# Designing a helical minibinder for a Hibiscus ARMC9 domain

A tyrosine, with its broad aromatic ring and polar tip, stands out on a mostly helical surface of the ARMC9 CTLH-like domain-containing protein from Hibiscus. That surface is the target for a 69-residue minibinder. A model predicts every structure and binding outcome described here, and none has been measured in the laboratory.

Target sequence, possibly one domain of the protein: MENMQHAEELVREYLVFRGFTNTLQAFETELCTDIGKGFQVNKILDLIFAGYIPKFQAEKLVGLFSFFKQCFSSWPETTMLEALSKLEGSVLRCYIVHALQSGRKDKVVEFFGINGNDLLLKSSSDWTPWFAIPYLKNPSMDPQFRVYFSKEWYEALRLSLRNFFSEIFNVTHIL

Starting binder: SRRRRRAKRRLRRAFGSELRRIRATKRRIREAAREDPDDPEDAERALRFLERHKPAIERQYAEALAALS

In silico complex, binder last:
Amino acid sequence: MENMQHAEELVREYLVFRGFTNTLQAFETELCTDIGKGFQVNKILDLIFAGYIPKFQAEKLVGLFSFFKQCFSSWPETTMLEALSKLEGSVLRCYIVHALQSGRKDKVVEFFGINGNDLLLKSSSDWTPWFAIPYLKNPSMDPQFRVYFSKEWYEALRLSLRNFFSEIFNVTHIL
Amino acid sequence: SRRRRRAKRRLRRAFGSELRRIRATKRRIREAAREDPDDPEDAERALRFLERHKPAIERQYAEALAALS
């Protein structure tokens, strides 16, 4: 049984149980309009880059990736989970860079206050230097961080996420 | 065995590199806080957080080393 189909059923059951009929109708309408898997991929990208990141919703962003990891936890191939974890790390760096570019270093300090222990336990070598970034005067010119402030890195990340989710939705095939 | 000894040597190098990385990061935070003391409490909190991470790295190294025995 595919985890996404099971999650859809649970959401329907919850919305019915609570009497959220307008919400249920909107949910079913959006599911029906997702005829092509490309539409679903575009919605996920928009949720990340047009929603969570600009609105400084770091915990929703972390929660989104946790949801996908849970959906794929029964998947027999470990390379998918590794790729998802690497993409999550890149998206979180995109969040940090956006916050710094918006003059919101307080959001970066908050992010590490909530998520720092988990990040260091899972990938200490990758994350340790990033703990200094909210205190740097000009991180965009720092050799260690400069690449993450480039448009080229940002566009490569968006493309990588698009390709990843496109592949996932191509292998989920029970409709 | 030769394969096991290479693996242990690789782990020791990784552990040393991680400790050096923590030390370098703490130095950067201290220097930045010295130049701009607006948020000394935030900087001190980050320094304590990184110092508390050292025992976790030591445990991970010890566990990985034990798995090679």
């Amino acid at each position: 049984m595919e985890n996404m189909q099971h999650a859809e059923e649970l959401v329907r059951e919850y919305l019915v149980f609570r009497g959220f009929t307008n919400t249920l109708q909107a949910f079913e309408t959006e599911l029906c309009t997702d005829i092509g898997k490309g539409f679903q991929v575009n919605k996920i990208l928009d949720l990340i880059f047009a929603g969570y990141i600009p609105k400084f919703q770091a915990e929703k962003l972390v929660g989104l990736f946790s949801f996908f990891k849970q959906c794929f936890s029964s998947w027999p191939e470990t390379t998918m989970l590794e790729a998802l974890s690497k993409l999550e790390g890149s998206v979180l760096r995109c969040y940090i860079v956006h916050a710094l570019q918006s003059g919101r270093k307080d959001k970066v300090v908050e992010f590490f206050g909530i998520n720092g222990n988990d990040l260091l336990l899972k990938s200490s070598s990758d994350w340790t230097p990033w703990f200094a970034i909210p205190y740097l005067k000009n991180p965009s010119m720092d050799p260690q961080f400069r690449v993450y402030f480039s448009k080229e890195w940002y566009e490569a990340l968006r493309l990588s996420l698009r390709n990843f989710f496109s592949e996932i939705f191509n292998v989920t095939h029970i409709l | 065995s030769r394969r096991r000894r290479r693996a242990k040597r690789r782990l020791r190098r990784a552990f040393g590199s991680e400790l050096r990385r923590i030390r370098a990061t703490k130095r950067r935070i201290r220097e930045a806080a010295r130049e701009d003391p607006d948020d000394p409490e935030d900087a001190e909190r980050a320094l304590r957080f990184l110092e508390r991470h050292k025992p976790a790295i030591e445990r991970q190294y010890a566990e990985a080393l034990a798995a090679l025995s």

The tyrosine is the target's Y135, with F131 about a helical turn away. Every residue numbered above 100 here belongs to the target, and all lower numbers belong to the binder. The binder's first helix runs past S125, T128 and P129 toward D142, while its second passes K105, V109 and L120. Each step mutates the current lead, the best design so far, and is compared with it.

## The serine and threonine patch

Step 1, I22H/H53Y, greatly reduces predicted binding. H22 only grazes T128, where isoleucine sat firmly. Y53 still lies against L120 and hydrogen-bonds to its backbone, but loses histidine's bond to S124. The longer ring may misplace its polar group, though either mutation could be responsible.

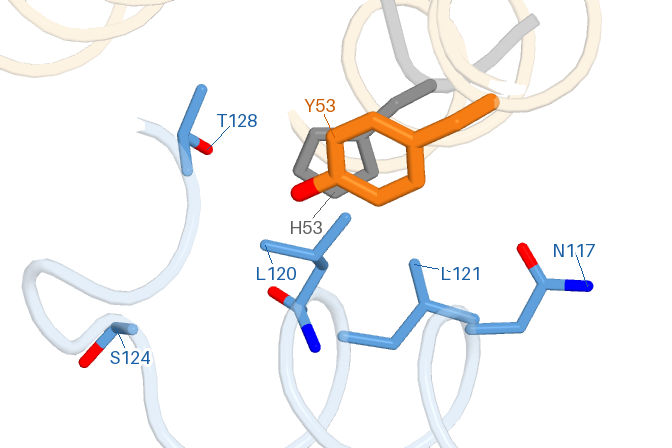
H53Y near the target's L120, L121 and S124, with the old side chain gray, the new one orange and target residues blue, as in all close-ups. Each close-up shows one of several predicted models, with close polar atoms joined by dashes; the text goes by what most predictions agree on, which may be fewer bonds.

Step 2, T25V/D42E/A43L, is predicted to weaken binding sharply, and the model cannot place the binder reliably. In the lead, T25 rests on T128, P129 and A132, while D42 touches V109 and makes a backbone hydrogen bond to Y135. Leucine may crowd Y135, which A43 just reaches, but the cause is unresolved.

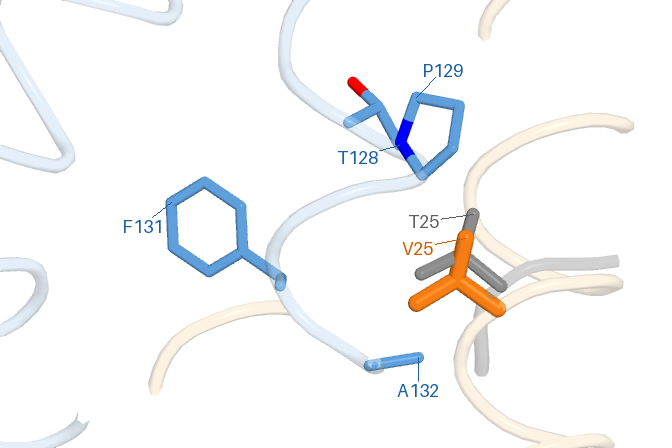
T25V with the target's T128, P129, F131 and A132.

## Around F131 and Y135

With R21E/F49Q in step 3, predicted affinity increases greatly. F49 lay across G116, N117, L120 and F131. Q49 keeps the F131 contact and hydrogen-bonds to N117 and the F112 backbone, suggesting that an amide suits this partly polar spot better than a ring. E21 keeps arginine's contacts with T128 and P129 but leaves S125, and E18 loses its hydrogen bonds to S124 and T128. The two mutations share the credit and form the new lead.

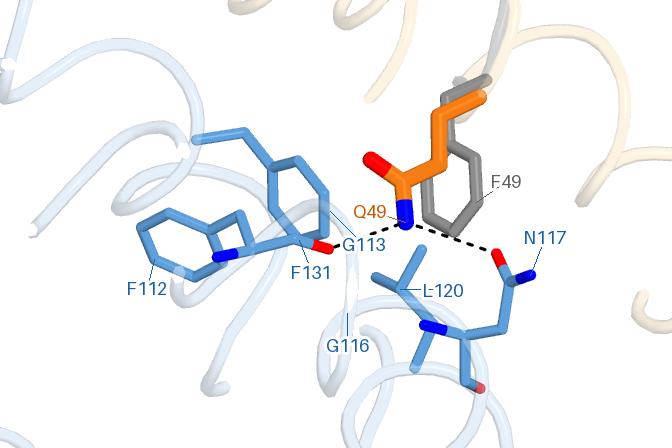
F49Q beside the target's F112, N117, L120 and F131.

Step 4, E18S/D42L/A43R/L50V, strongly reduces predicted binding and leaves no dependable model of the complex. Valine may fall short of F131, which L50 covers, and arginine puts bulk beside Y135. With positions 18 and 42 also changed, neither explanation is isolated.

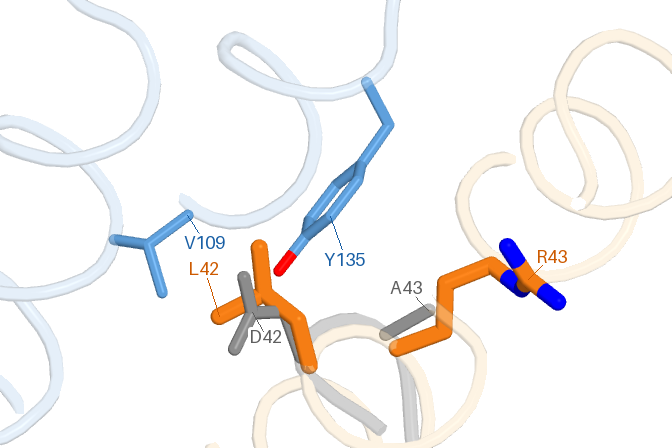
D42L and A43R near the target's V109 and Y135, with the variant laid onto the earlier design's pose.

Step 5 brings F15Y/A32G/D42P, and predicted binding is improved. P42 keeps the V109 contact, while the backbone hydrogen bond to Y135 now comes from A43. I29 gains F131 and E18 regains S125, although G32 and A46 largely lose Y135. Proline's rigidity may reset the start of the second helix, and position 15 has no lasting target contact in either form. All three mutations are carried forward.

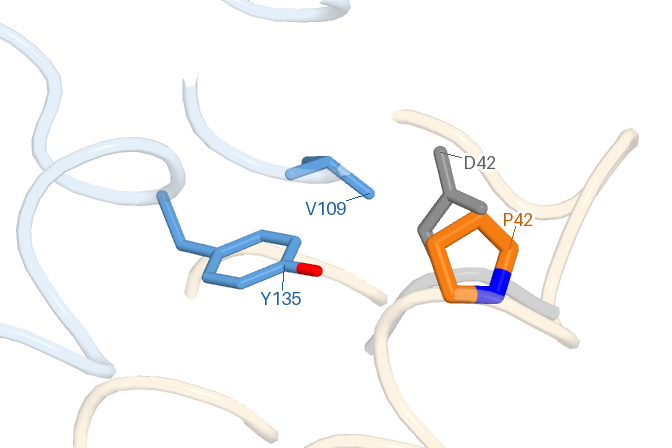
D42P with the target's V109 and Y135.

## Where the two helices meet the target

After S17N/E18L in step 6, predicted binding is unchanged, so the lead stays. L18 touches S124 as well as S125, but H53 loses its close fit against S124, perhaps offsetting the gain. Position 17 remains outside the interface.

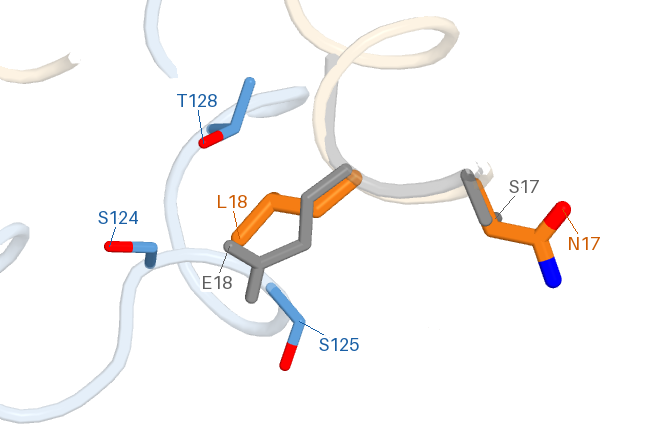
E18L and S17N near the target's S124, S125 and T128.

In step 7, I29A/A43E/L50R/Q60L, predicted affinity decreases steeply, and the binder's position becomes uncertain. The lead's I29 covers F131, A132 and Y135, and its L50 covers L120 and F131. Shrinking one and charging the other probably strips away nonpolar contact, while E43 adds charge beside Y135. Q60 has no stable contact to lose.

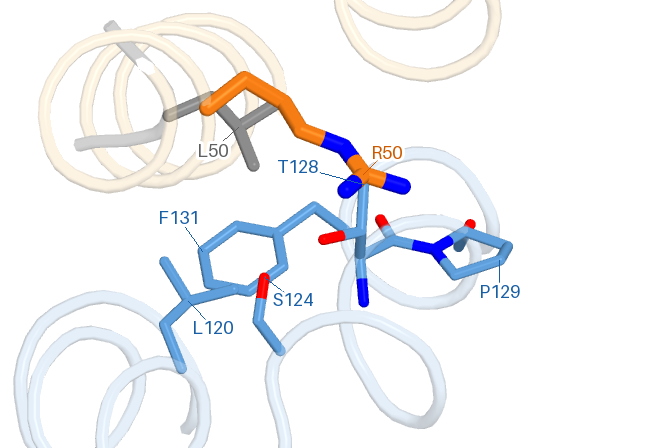
L50R near the target's L120, T128 and F131, with the variant superimposed on the earlier design's pose.

Step 8, T25V/R45A/H53Q, is predicted to weaken binding. Q53 still touches L120, but gives up histidine's contact with L121 and its hydrogen bonds to S124 and the L120 backbone. A flexible amide seems a poor substitute for that ring. V25 also loses A132, and A45 loses arginine's faint contact with V109 and G113, so the cost may be shared.

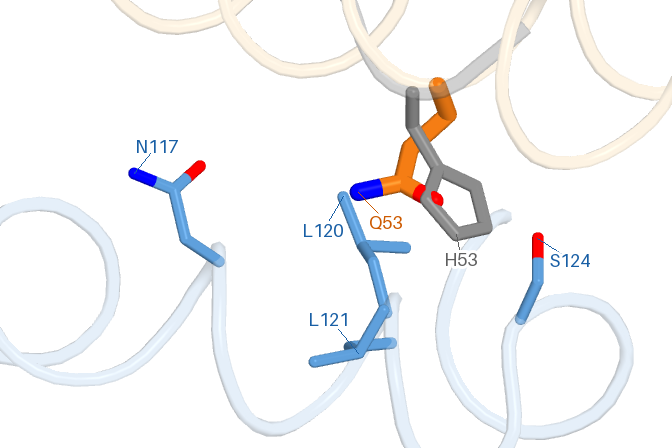
H53Q beside the target's N117, L120, L121 and S124.

I29L/G32Y/Q49S/I57T, step 9, brings a large decrease in predicted affinity. Serine appears too short to make glutamine's hydrogen bond to the F112 backbone, and it only brushes F131. L29 loses F131 too, suggesting that shape matters even between isomers. Y32 gains contact with Y135 without making up the difference, and position 57 stays marginal.

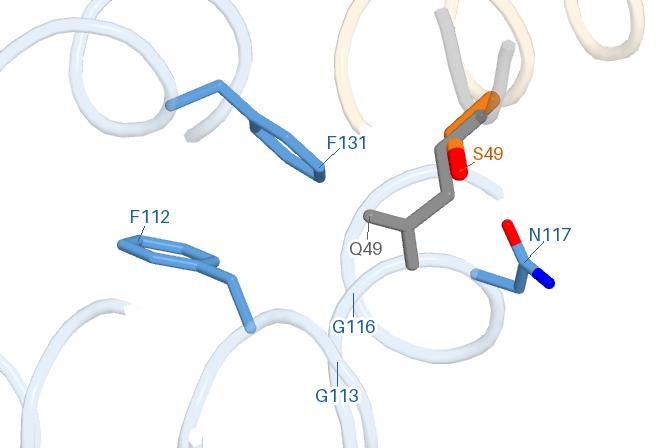
Q49S with the target's F112, N117 and F131.

Step 10 tries I22G/I29Y/A43E/A46F, and predicted binding is greatly reduced, with no trustworthy placement of the binder. Large rings at 29 and 46 could crowd F131, and glutamate again replaces the small alanine beside Y135. Glycine may also loosen the first helix.

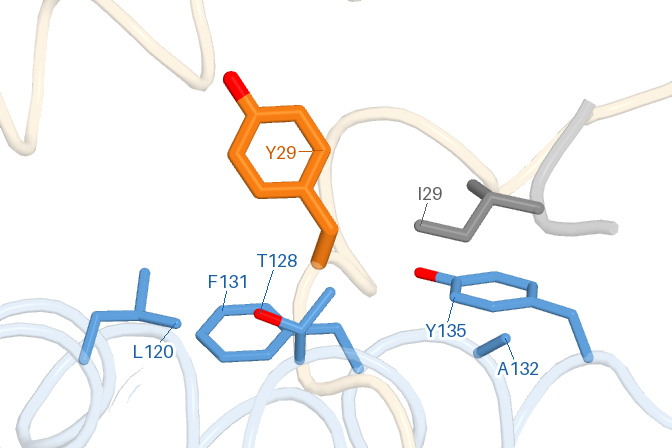
I29Y near the target's F131, A132 and Y135, with the variant overlaid on the earlier design's pose.

Predicted affinity also decreases sharply in step 11, A33V/Q49E/L50Q/Q60N. E49 bonds to the N117 backbone in place of the F112 backbone, plausibly because a carboxylate cannot donate a hydrogen bond as an amide can. Polar Q50 only skims L120 and F131, and I29 loses F131 as well. Neither V33 nor N60 holds a contact, and a new bond from T25 to the T128 backbone does not compensate.

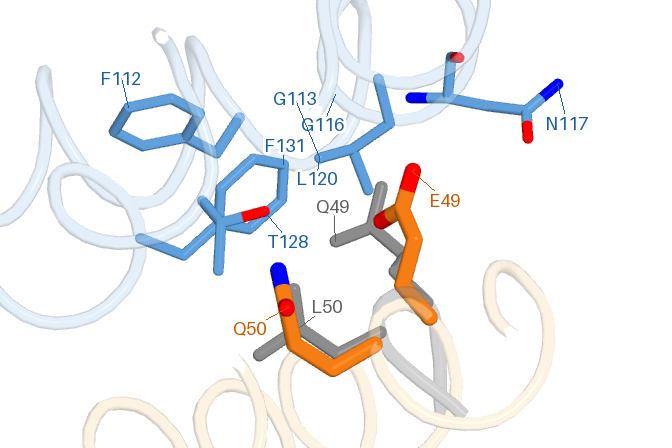
Q49E and L50Q among the target's F112, N117, L120 and F131.

## The first helix, from D142 to S124

Step 12, R28E/L50E, is predicted to weaken binding severely, and no reliable complex emerges. R28 lies against L136 and forms a salt bridge with D142, so glutamate would turn attraction into repulsion. E50 would put a charge against nonpolar L120 and F131. Either could be enough.

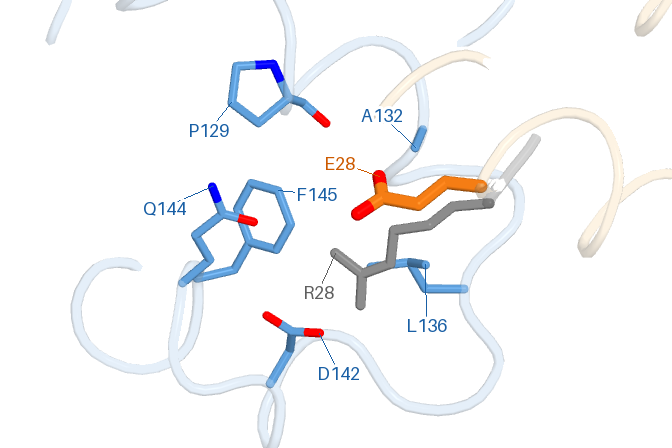
R28E near the target's L136 and D142, with the variant laid onto the earlier design's pose.

R5P/E21M/I22V in step 13 leaves predicted binding essentially unchanged, and the lead is kept. M21 adds S125 to its contacts with T128 and P129, while E18 loses S125 and H53 loses its bond to the L120 backbone. V22 grazes T128 as isoleucine did, and position 5 stays clear of the target. Position 21 apparently does not need a charge.

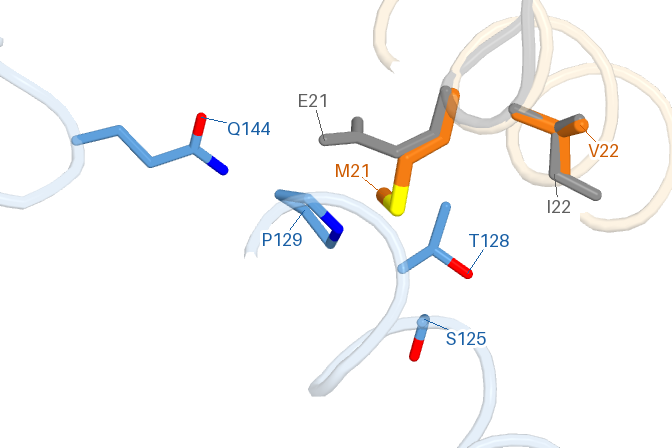
E21M and I22V beside the target's S125, T128 and P129.

For step 14, E18L/I22V/P40H/R52N, predicted affinity increases, and this design becomes the lead. L18 spans S124 and S125, and V22 now sits firmly on T128. D39 gains a salt bridge with K105 and contact with Y135, while T25 leaves A132 and H53 fits less closely against S124. E18L and I22V each appeared earlier in a neutral step, so the gain may need them together. It could also come indirectly from H40 or N52, neither of which holds a target contact.

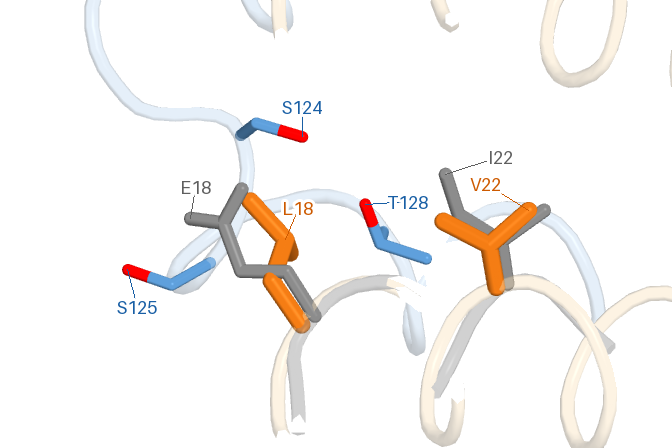
E18L and I22V with the target's S124, S125 and T128.

## The second helix and its neighbours

Step 15, I29K/H53A/I57A, greatly reduces predicted binding and leaves the binder without a clear placement. Lysine brings charge to the aromatic patch that I29 covers. Alanine at 53 cannot make histidine's side-chain hydrogen bonds around L120 and S124. These seem likelier causes than trimming I57, which hardly reaches S124.

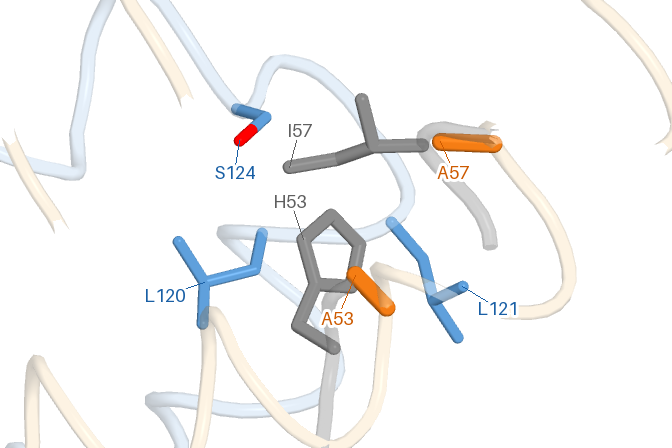
H53A and I57A near the target's L120, L121 and S124, with the variant superimposed on the earlier design's pose.

With A43F/L50E in step 16, predicted affinity decreases drastically, and the modelled complex is again unreliable. Phenylalanine may not fit where A43 brings its backbone close to Y135. Glutamate at 50 would probably pay a cost for shedding water against L120 and F131.

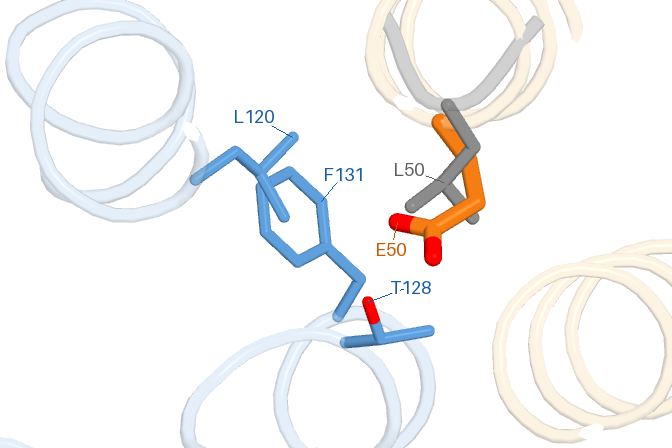
L50E near the target's L120, T128 and F131, with the variant overlaid on the earlier design's pose.

Step 17, L18F/D39E/Q49E, is predicted to weaken binding substantially. E39 preserves the K105 salt bridge and Y135 contact, which points toward the other mutations. E49 again loses the F112 backbone bond, though it touches G116, N117 and F131. F18 sits more loosely on S124 and S125 than leucine did, and H53 loses its hydrogen bond to S124.

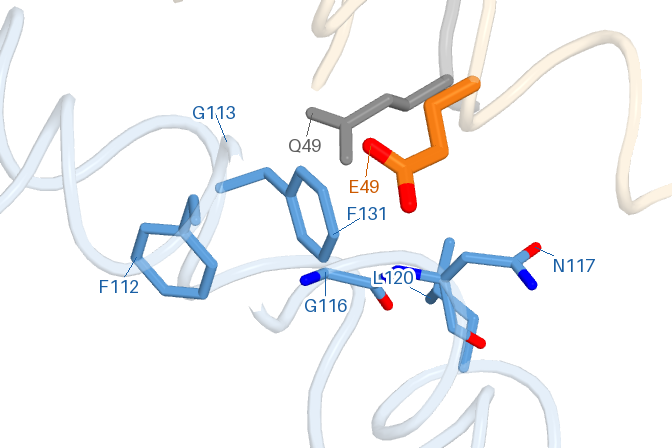
Q49E among the target's F112, G116, N117 and F131.

In step 18, E21M/A33E/A56T/I57L, predicted binding is greatly reduced, and the model finds no convincing arrangement. M21 was tolerated in step 13, so the others are more suspect. E33 puts charge where alanine touches Y135, while positions 56 and 57 only brush L121 and S124. The contacts do not settle the cause.

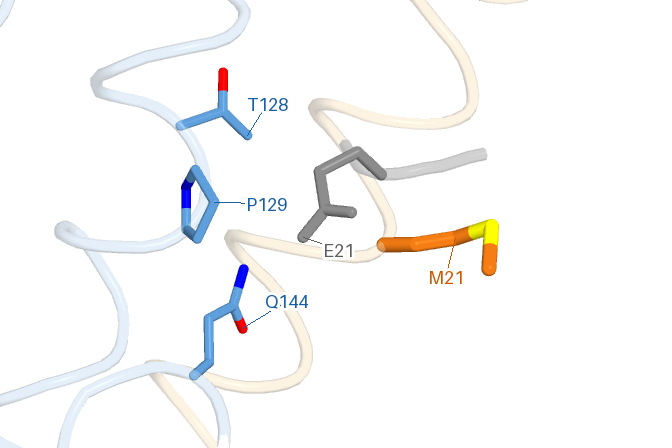
E21M near the target's T128, P129 and Q144, with the variant laid onto the earlier design's pose.

## What the site asks of a binder

The best design is the lead from step 14, combining R21E/F49Q, F15Y/A32G/D42P and E18L/I22V/P40H/R52N. Its interface is modelled with confidence, and its predicted binding is greatly improved over the start.

Final binder: SRRRRRAKRRLRRAYGSLLREVRATKRRIREGAREDPDDHEPAERALRQLENHKPAIERQYAEALAALS

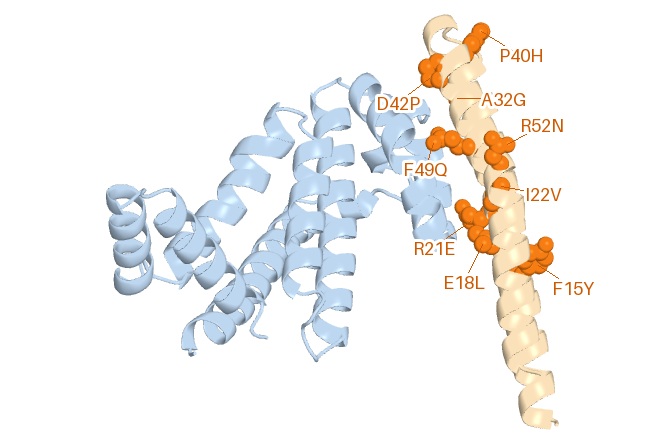
The whole final complex, with the target pale blue, the binder pale orange and side chains that differ from the start as orange spheres.

Because mutations always came in groups, preferences at single positions are inferences. The predictions favor a nonpolar centre, with the binder's I29 against F131, A132 and Y135, and L50 against L120 and F131. Beside it they favor well-placed hydrogen bonds, from Q49 to N117 and the F112 backbone, and from H53 to S124 and the L120 backbone. Every variant that replaced one of these four residues has reduced predicted binding.

Near Y135, the predictions favor small alanines at 33 and 43, with proline at 42 against V109. Modest side chains, L18, V22 and T25, suit the stretch from S124 to P129, while position 21 accepts glutamate or methionine. At the edges, R28 pairs with D142 and D39 with K105. The changes to avoid, by these predictions, are charge at 29 or 50, bulk at 43, a carboxylate or short side chain at 49, and losing the histidine at 53.